A binder at this site had to satisfy oily and charged groups lying side by side. The target, a FeoA-like domain-containing protein from Crocinitomicaceae annotated as a ferrous iron transporter, offered nonpolar side chains where a helix met a strand, with acidic and basic residues around them. Covering the nonpolar surface meant displacing water without leaving those charges stranded. The binder was a nanobody, and numbering here runs sequentially along each chain, not by an antibody convention. All structures and binding effects described were computed, and none was measured.

Target sequence: MESKSITTLRKGASGIITEIKHSQVSQRLIEMGLTPGTPFEIRSISPFGDPIAIRLNDFAVSLRLSDALNIMVHQN

Starting nanobody: EVQLVESGGGLVQAGGFLRLSCELRGSTLGNYAVAWFRQAPGKEREFVAGMGLFTLYREFVKGRFTISRDNAKSTVYLQMSSLKPEDTAIYFCARGGPGDDSLLESEMAYWGRGTQVTVSS

Predicted starting complex, target first:
């Protein structure tokens, strides 16, 4: 099973988070319940590629690309 | 000394718009975490939207609300559109403590008194 950064995906892609690399952002995502094993869906990508909007459970998260690089996924 | 003062609530028809404002007095907004919560009658207070290290919305918002801030005016906004009767609640503005970027309700250091939003069908 290959993991890749969520930033390599396009609008509409979905899958499962496999790892969130340690950072200040990762701690705040985890405390909101957005952990490895969480299903995701790419909802939109800004015309400039930054930020990206991701559905994670009952939240929609808008992340800068630099922060999203730390989110590793398995794409469906 | 630090106070959060919400305004902009009121009665609105379904499908309508409101812009809630939350003025921070006694401090600047800086890089503090800020969030909007709401409480409907008989229900627990629930997260609506927040800005900390990232911007976070509850999925029930579904793009209808936008949180923003104007640091020059020390004001946080919640732009609400396509309002539904189920959005009826008291809306609270909250701010995190110094050095704390958490969006958890339990980590918020300062709270406003709330502003009533009532959406009629």
């Amino acid at each position: 099973m290959e993991s890749k950064s969520i930033t390599t995906l396009r609008k509409g892609a979905s899958g499962i988070i496999t790892e969130i690399k340690h950072s200040q952002v990762s701690q705040r995502l985890i405390e909101m319940g957005l952990t490895p094993g969480t299903p995701f869906e790419i909802r939109s990508i800004s015309p400039f590629g930054d930020p990206i909007a991701i559905r994670l459970n009952d939240f929609a998260v808008s992340l800068r690309l630099s922060d999203a690089l730390n989110i590793m996924v398995h794409q469906n | 000394e630090v106070q959060l003062v919400e305004s902009g609530g009121g009665l609105v028809q379904a499908g309508g718009f409101l812009r809630l404002s939350c003025e921070l007095r006694g401090s600047t907004l800086g890089n503090y975490a800020v969030a909007w919560f709401r409480q409907a009658p008989g229900k627990e207070r629930e997260f609506v939207a927040g800005m900390g290290l990232f911007t976070l919305y509850r999925e029930f918002v579904k793009g209808r609300f936008t949180i923003s801030r104007d640091n020059a005016k020390s004001t946080v906004y919640l732009q609400m559109s396509s309002l539904k009767p189920e959005d009826t609640a008291i809306y609270f503005c909250a701010r995190g403590g110094p050095g704390d970027d958490s969006l958890l309700e339990s980590e918020m250091a300062y709270w406003g008194r709330g502003t009533q939003v009532t959406v009629s069908s």

In the starting model, the binder's CDR2 ran along the target's strand, with T55 and Y57 making backbone hydrogen bonds to target S62 and A60. Binder E59 formed a salt bridge with target R43, framework residue F47 rested against target F59, and CDR3 met the helix. Each step made one swap in the binder and was compared with the reference, the best design up to that point.

The first step, L104F, was predicted to lower affinity sharply. In CDR3, L104 had rested against the target's helical residues E31 and M32, whereas the phenylalanine variant could not be placed reliably on the target. Both side chains are hydrophobic, so the rigid, wider ring was presumably the wrong shape for this contact.

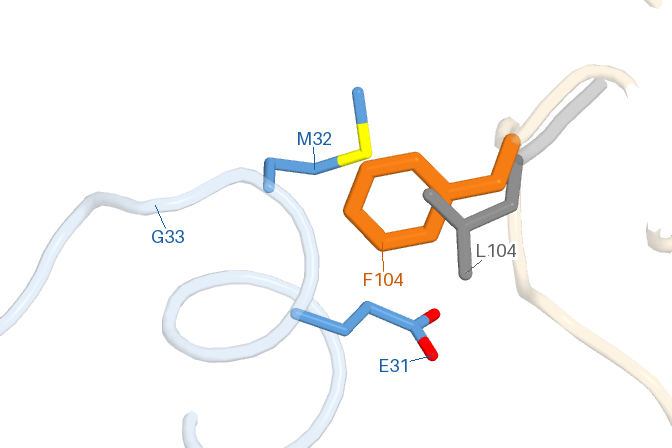
L104F laid onto the earlier design's pose near target E31, M32 and G33, with the old side chain gray, the new one orange and target residues blue. The close-ups each come from a single predicted structure, whose polar contacts are dashed; a bond that most other predictions lack is treated as absent in the text.

The swap F54Y seemed not to matter for predicted binding. This CDR2 ring sat between the target's helix and strand, among V25, R28, L29, V61 and L63. Tyrosine kept those contacts and added a hydrogen bond to the backbone of R28, which may only have repaid the cost of taking its hydroxyl out of water. The reference kept F54.

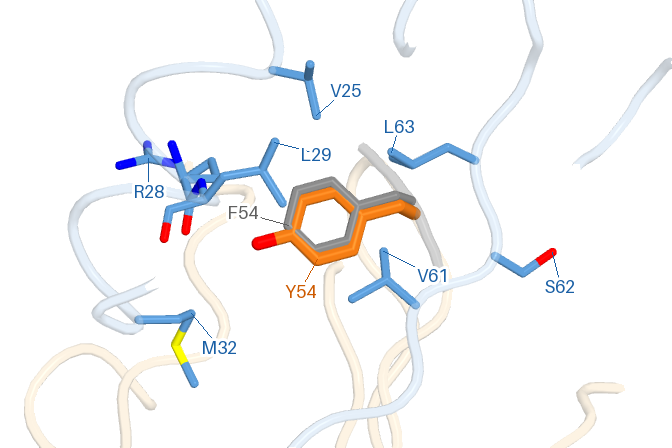
F54Y among target V25, R28, L29, V61 and L63.

G52S brought a loss in predicted affinity. Neither residue at this CDR2 position touched the target consistently, so the contacts did not explain the result. Glycine permits backbone angles that serine disfavors, and the loop may have needed that freedom to present F54.

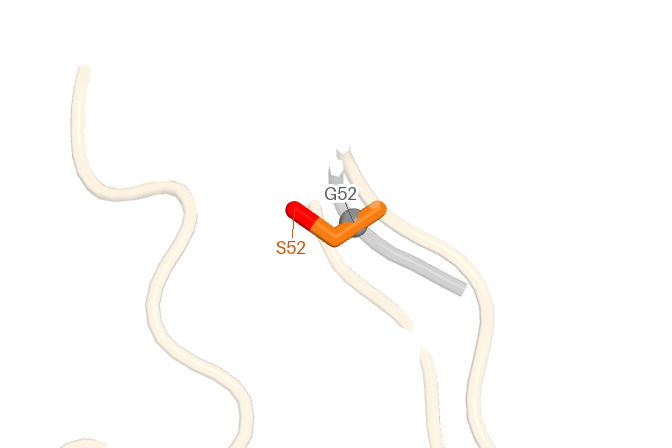
G52S, with no target residue close enough to be drawn.

The sequence containing S102N was modelled as binding far more loosely. S102, in CDR3, had lain against target R28 and hydrogen-bonded to E31, but with asparagine no dependable binding arrangement emerged. An amide can also donate hydrogen bonds, though its greater length and different geometry may have prevented it from replacing the hydroxyl.

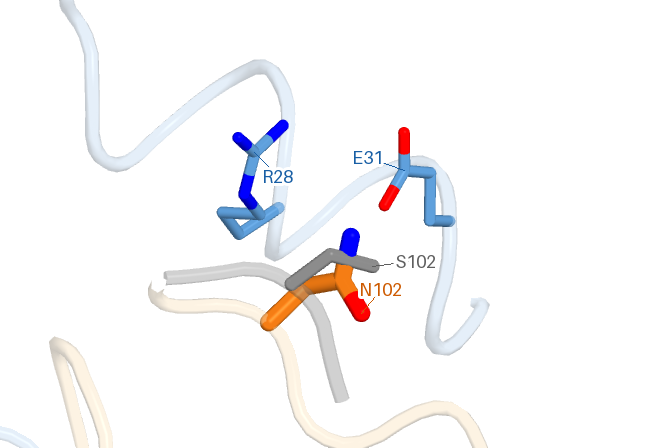
S102N beside target R28 and E31.

Set against the reference, L104E was far inferior in computed binding. The leucine's contact with target E31 and M32 gave way to an uncertain complex. Glutamate would have put a negative charge beside E31 and taken nonpolar cover from M32. Together with the phenylalanine result, this suggested that both aliphatic character and shape mattered.

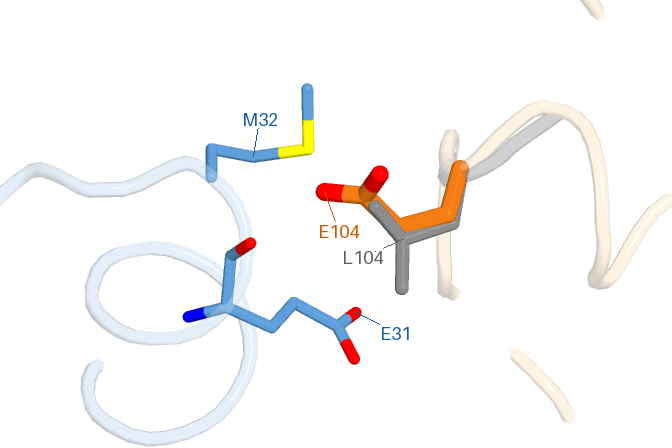
L104E laid onto the earlier design's pose near target E31 and M32.

The next step introduced E107K, which improved predicted binding. Neither side chain at this CDR3 position made a lasting contact with the target, so no direct interaction accounted for the gain. Reversing a charge in an acidic loop might have eased repulsion within the loop or altered longer-range electrostatics. The variant became the reference, and K107 was carried forward.

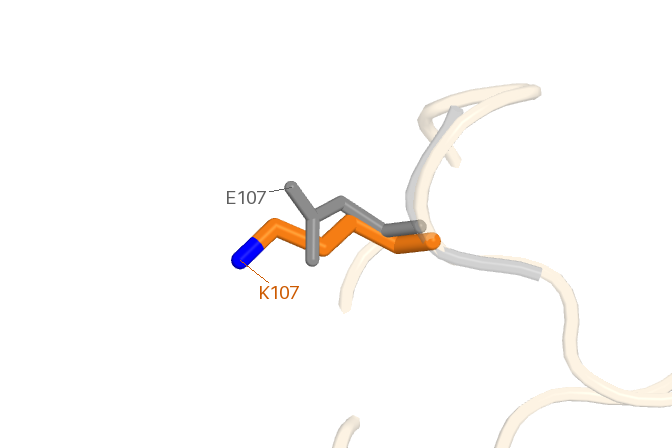
E107K, with no target residue near enough to be drawn.

With L103I, affinity was expected to fall. L103, in CDR3, had only grazed target E31 and M32, and isoleucine retained just the faint contact with E31. So small a change at the interface was a weak explanation, and branching closer to the backbone may also have disturbed the loop.

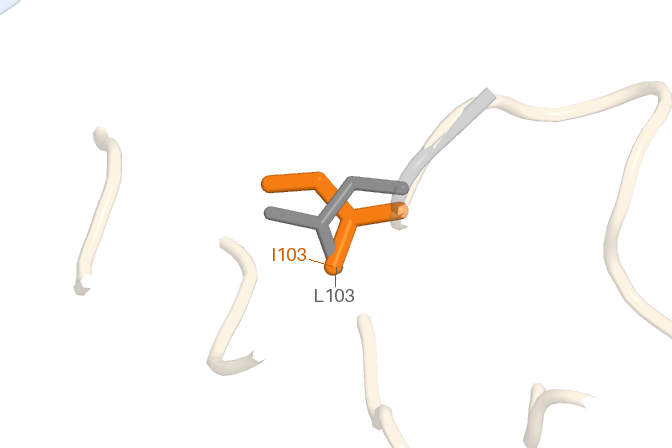
L103I, with no target residue within drawing range.

L56W appeared to hurt predicted binding severely. L56, in CDR2, had nestled against M32 of the target's helix and F59 and V61 of its strand, and the tryptophan variant found no well-defined position on the target. The indole was probably too large for that space, and crowding there could have strained the backbone hydrogen bonds on either side.

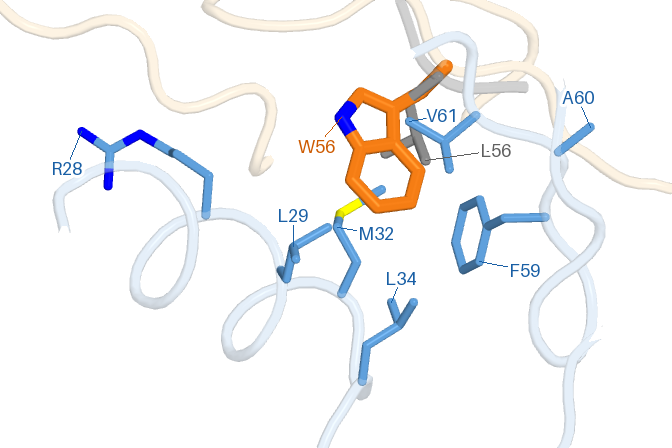
L56W near target L29, M32, L34, F59 and V61.

For F54S, the calculation gave a large loss of affinity. The ring's contacts with target V25, R28, L29, V61 and L63 had no trustworthy counterpart in the serine model. A small polar residue would have left this largely nonpolar hollow unfilled. Since tyrosine had been tolerated, the likely cause was the missing bulk more than the added hydroxyl.

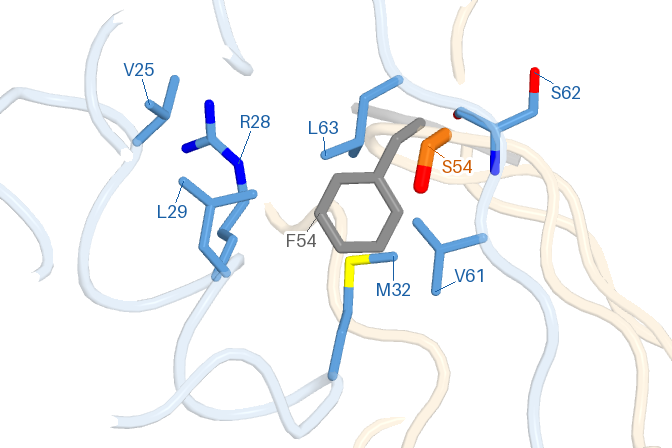
F54S among target V25, R28, L29, V61 and L63.

The nanobody carrying L56R was predicted to bind much less tightly. Where leucine had met target M32, F59 and V61, arginine left the placement of the binder unresolved. Its long side chain would have brought a strongly hydrated charge into oily surroundings, and the nearby target E31 apparently offered too little compensation.

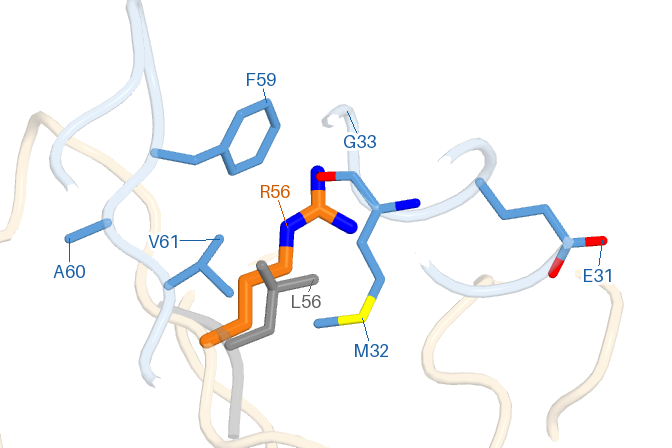
L56R near target E31, M32, F59 and V61.

Compared with the reference, S102R proved far inferior in predicted binding. Serine had touched target R28 and hydrogen-bonded to E31, while the arginine variant yielded no credible complex. Arginine might in principle have paired with E31, but it would also have set a bulky positive group beside R28, in a space that seemed to suit a short side chain.

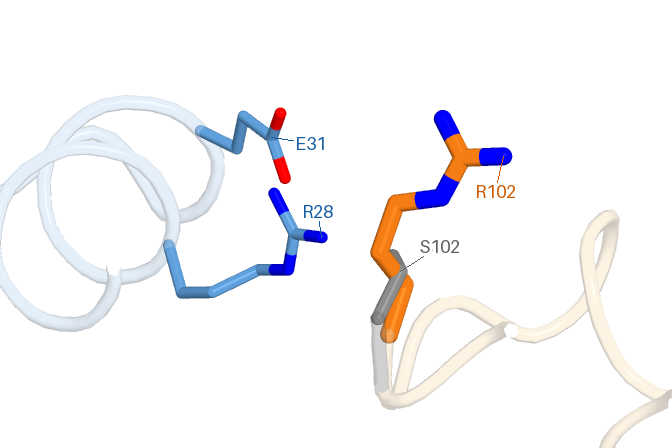
S102R beside target R28 and E31.

Another step tested L56F, which greatly worsened computed binding. The leucine's fit against target M32, F59 and V61 was again replaced by an uncertain arrangement. Phenylalanine is uncharged and smaller than tryptophan, yet it was not accommodated either. All the replacements tried here were larger than leucine, which pointed to limited room as a shared cause.

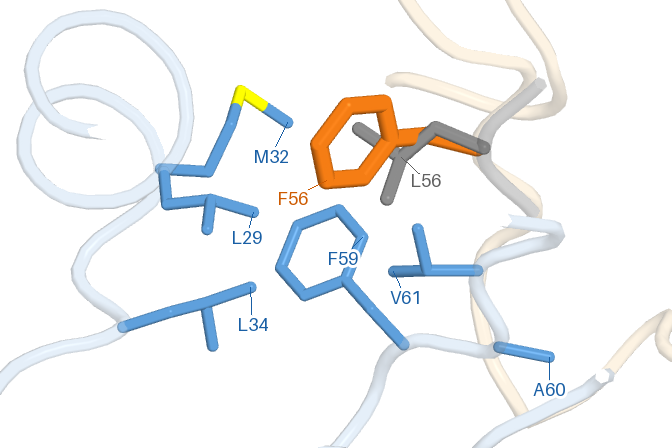
L56F near target L29, M32, L34, F59 and V61.

When the binder carried F54M, its predicted affinity fell. Methionine still reached target R28, L29, V61 and L63 but no longer met V25, and elsewhere binder R58 lost its contact with target D58. The loss was milder than with serine, consistent with a flexible nonpolar chain partly filling a hollow that an aromatic ring filled more completely.

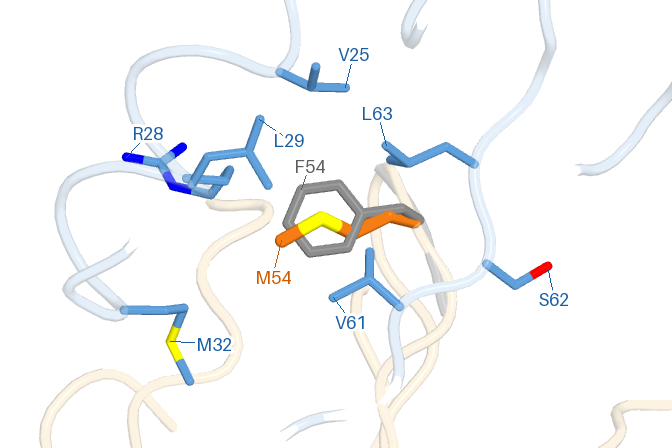
F54M among target V25, R28, L29, V61 and L63.

S102Y seemed, in the model, to harm binding greatly. Tyrosine did lie against target R28 and E31, but serine's hydrogen bond to E31 was gone. Its hydroxyl sits much farther from the backbone, so contact with the same residues apparently could not substitute for a donor in the proper place.

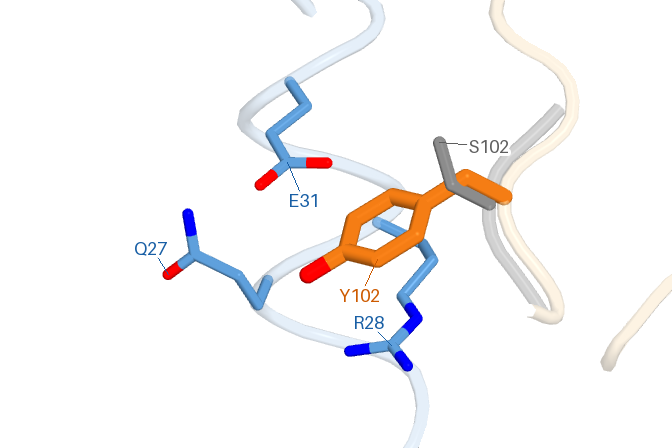
S102Y beside target Q27, R28 and E31.

S102D gave a large drop in predicted affinity. Serine's contacts with target R28 and E31 could not be recovered in any reliable model. Although aspartate might have attracted R28, its carboxylate could not donate a hydrogen bond to E31 and would have repelled it. With neutral, basic, aromatic and acidic replacements all faring poorly, the position appeared to need serine's small size and precise geometry.

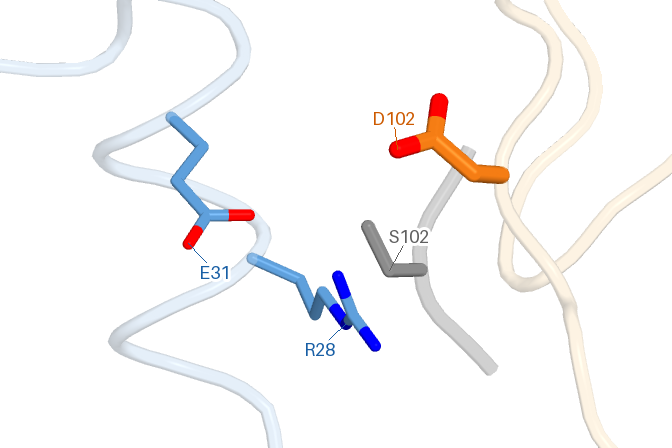
S102D beside target R28 and E31.

The sequence containing D101W was computed to bind far more weakly. D101, in CDR3, had formed a salt bridge with target R28, and with tryptophan the binding mode became doubtful. An indole can stack against arginine but cannot balance its charge. Lost charge and added bulk could each have contributed, and this swap did not separate them.

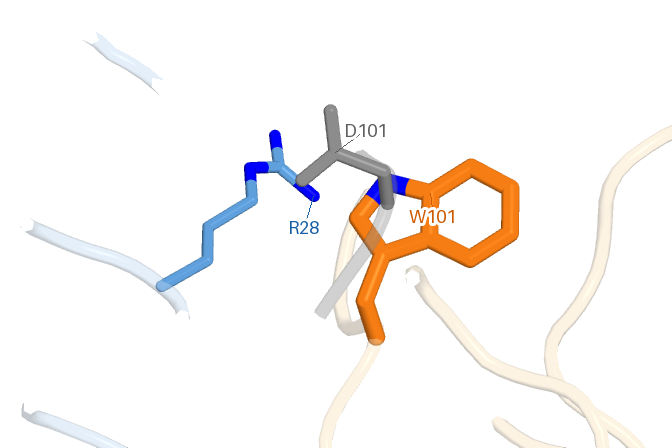
D101W beside target R28.

Measured against the reference only by prediction, D100S was superior in binding. This CDR3 aspartate had formed a salt bridge with target R28 in the starting design, but merely brushed it in the reference. Serine made no persistent target contact, while binder D101 now lay against R28 in addition to pairing with its charge. Removing a redundant acid may have let its neighbor settle closer. The variant became the reference, carrying both S100 and K107.

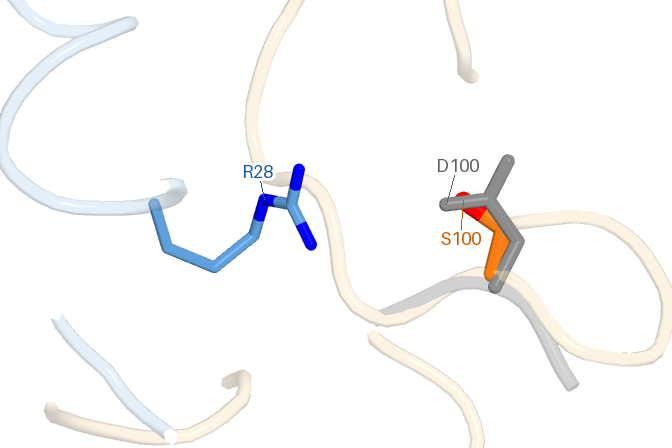
D100S beside target R28.

The following step made the swap L103N, which strongly reduced predicted binding. Leucine had skimmed target E31 and M32, and asparagine kept only a marginal contact with E31, much as isoleucine had. The contacts therefore did not explain the larger penalty. Leucine may have supported the loop's own structure, a role that isoleucine could fill in part and a polar amide hardly at all.

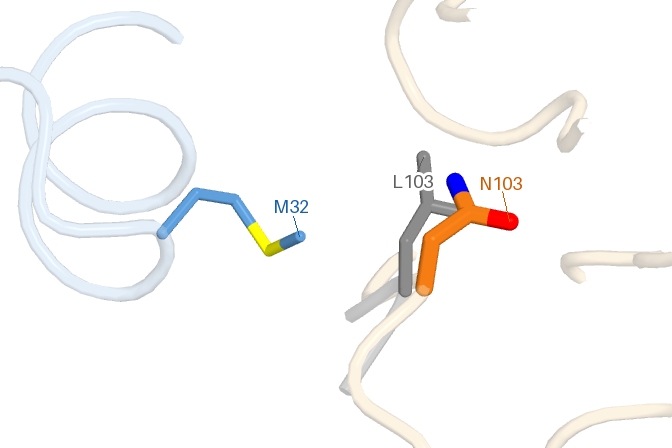
L103N near target M32.

The best design overall carried E107K and D100S. It was predicted to bind far better than the starting nanobody, although its modelled interface was only moderately certain.

Final nanobody: EVQLVESGGGLVQAGGFLRLSCELRGSTLGNYAVAWFRQAPGKEREFVAGMGLFTLYREFVKGRFTISRDNAKSTVYLQMSSLKPEDTAIYFCARGGPGSDSLLESKMAYWGRGTQVTVSS

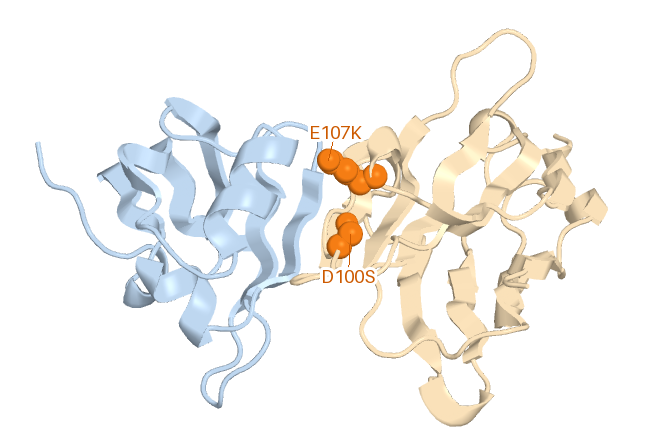
The final complex, with the target pale blue, the binder pale orange and the side chains changed by E107K and D100S shown as orange spheres.

Taken together, the predictions favored a closely fitted hydrophobic center in CDR2. Binder position 54 needed an aromatic ring, phenylalanine or tyrosine, among target V25, R28, L29, V61 and L63, while position 56 was best served by leucine against M32, F59 and V61. Around them, the final model retained backbone pairing with the target's strand and the contact of binder F47 with target F59. It also showed salt bridges from binder R58 to target D58 and from binder E59 to target R43 and R55, although no swap tested these positions.

Along the helix, the predictions favored aspartate at binder position 101 for target R28, serine at 102 for E31, and leucine at 104 against E31 and M32. They disfavored rings or the charges tried at 56 and 104, loss of the ring at 54, and larger side chains at 101 and 102. G52 and L103 were best left alone despite having little or no contact with the target. The predicted gains came from replacing peripheral CDR3 acids with serine at 100 and lysine at 107, while keeping the acid that engaged R28 directly.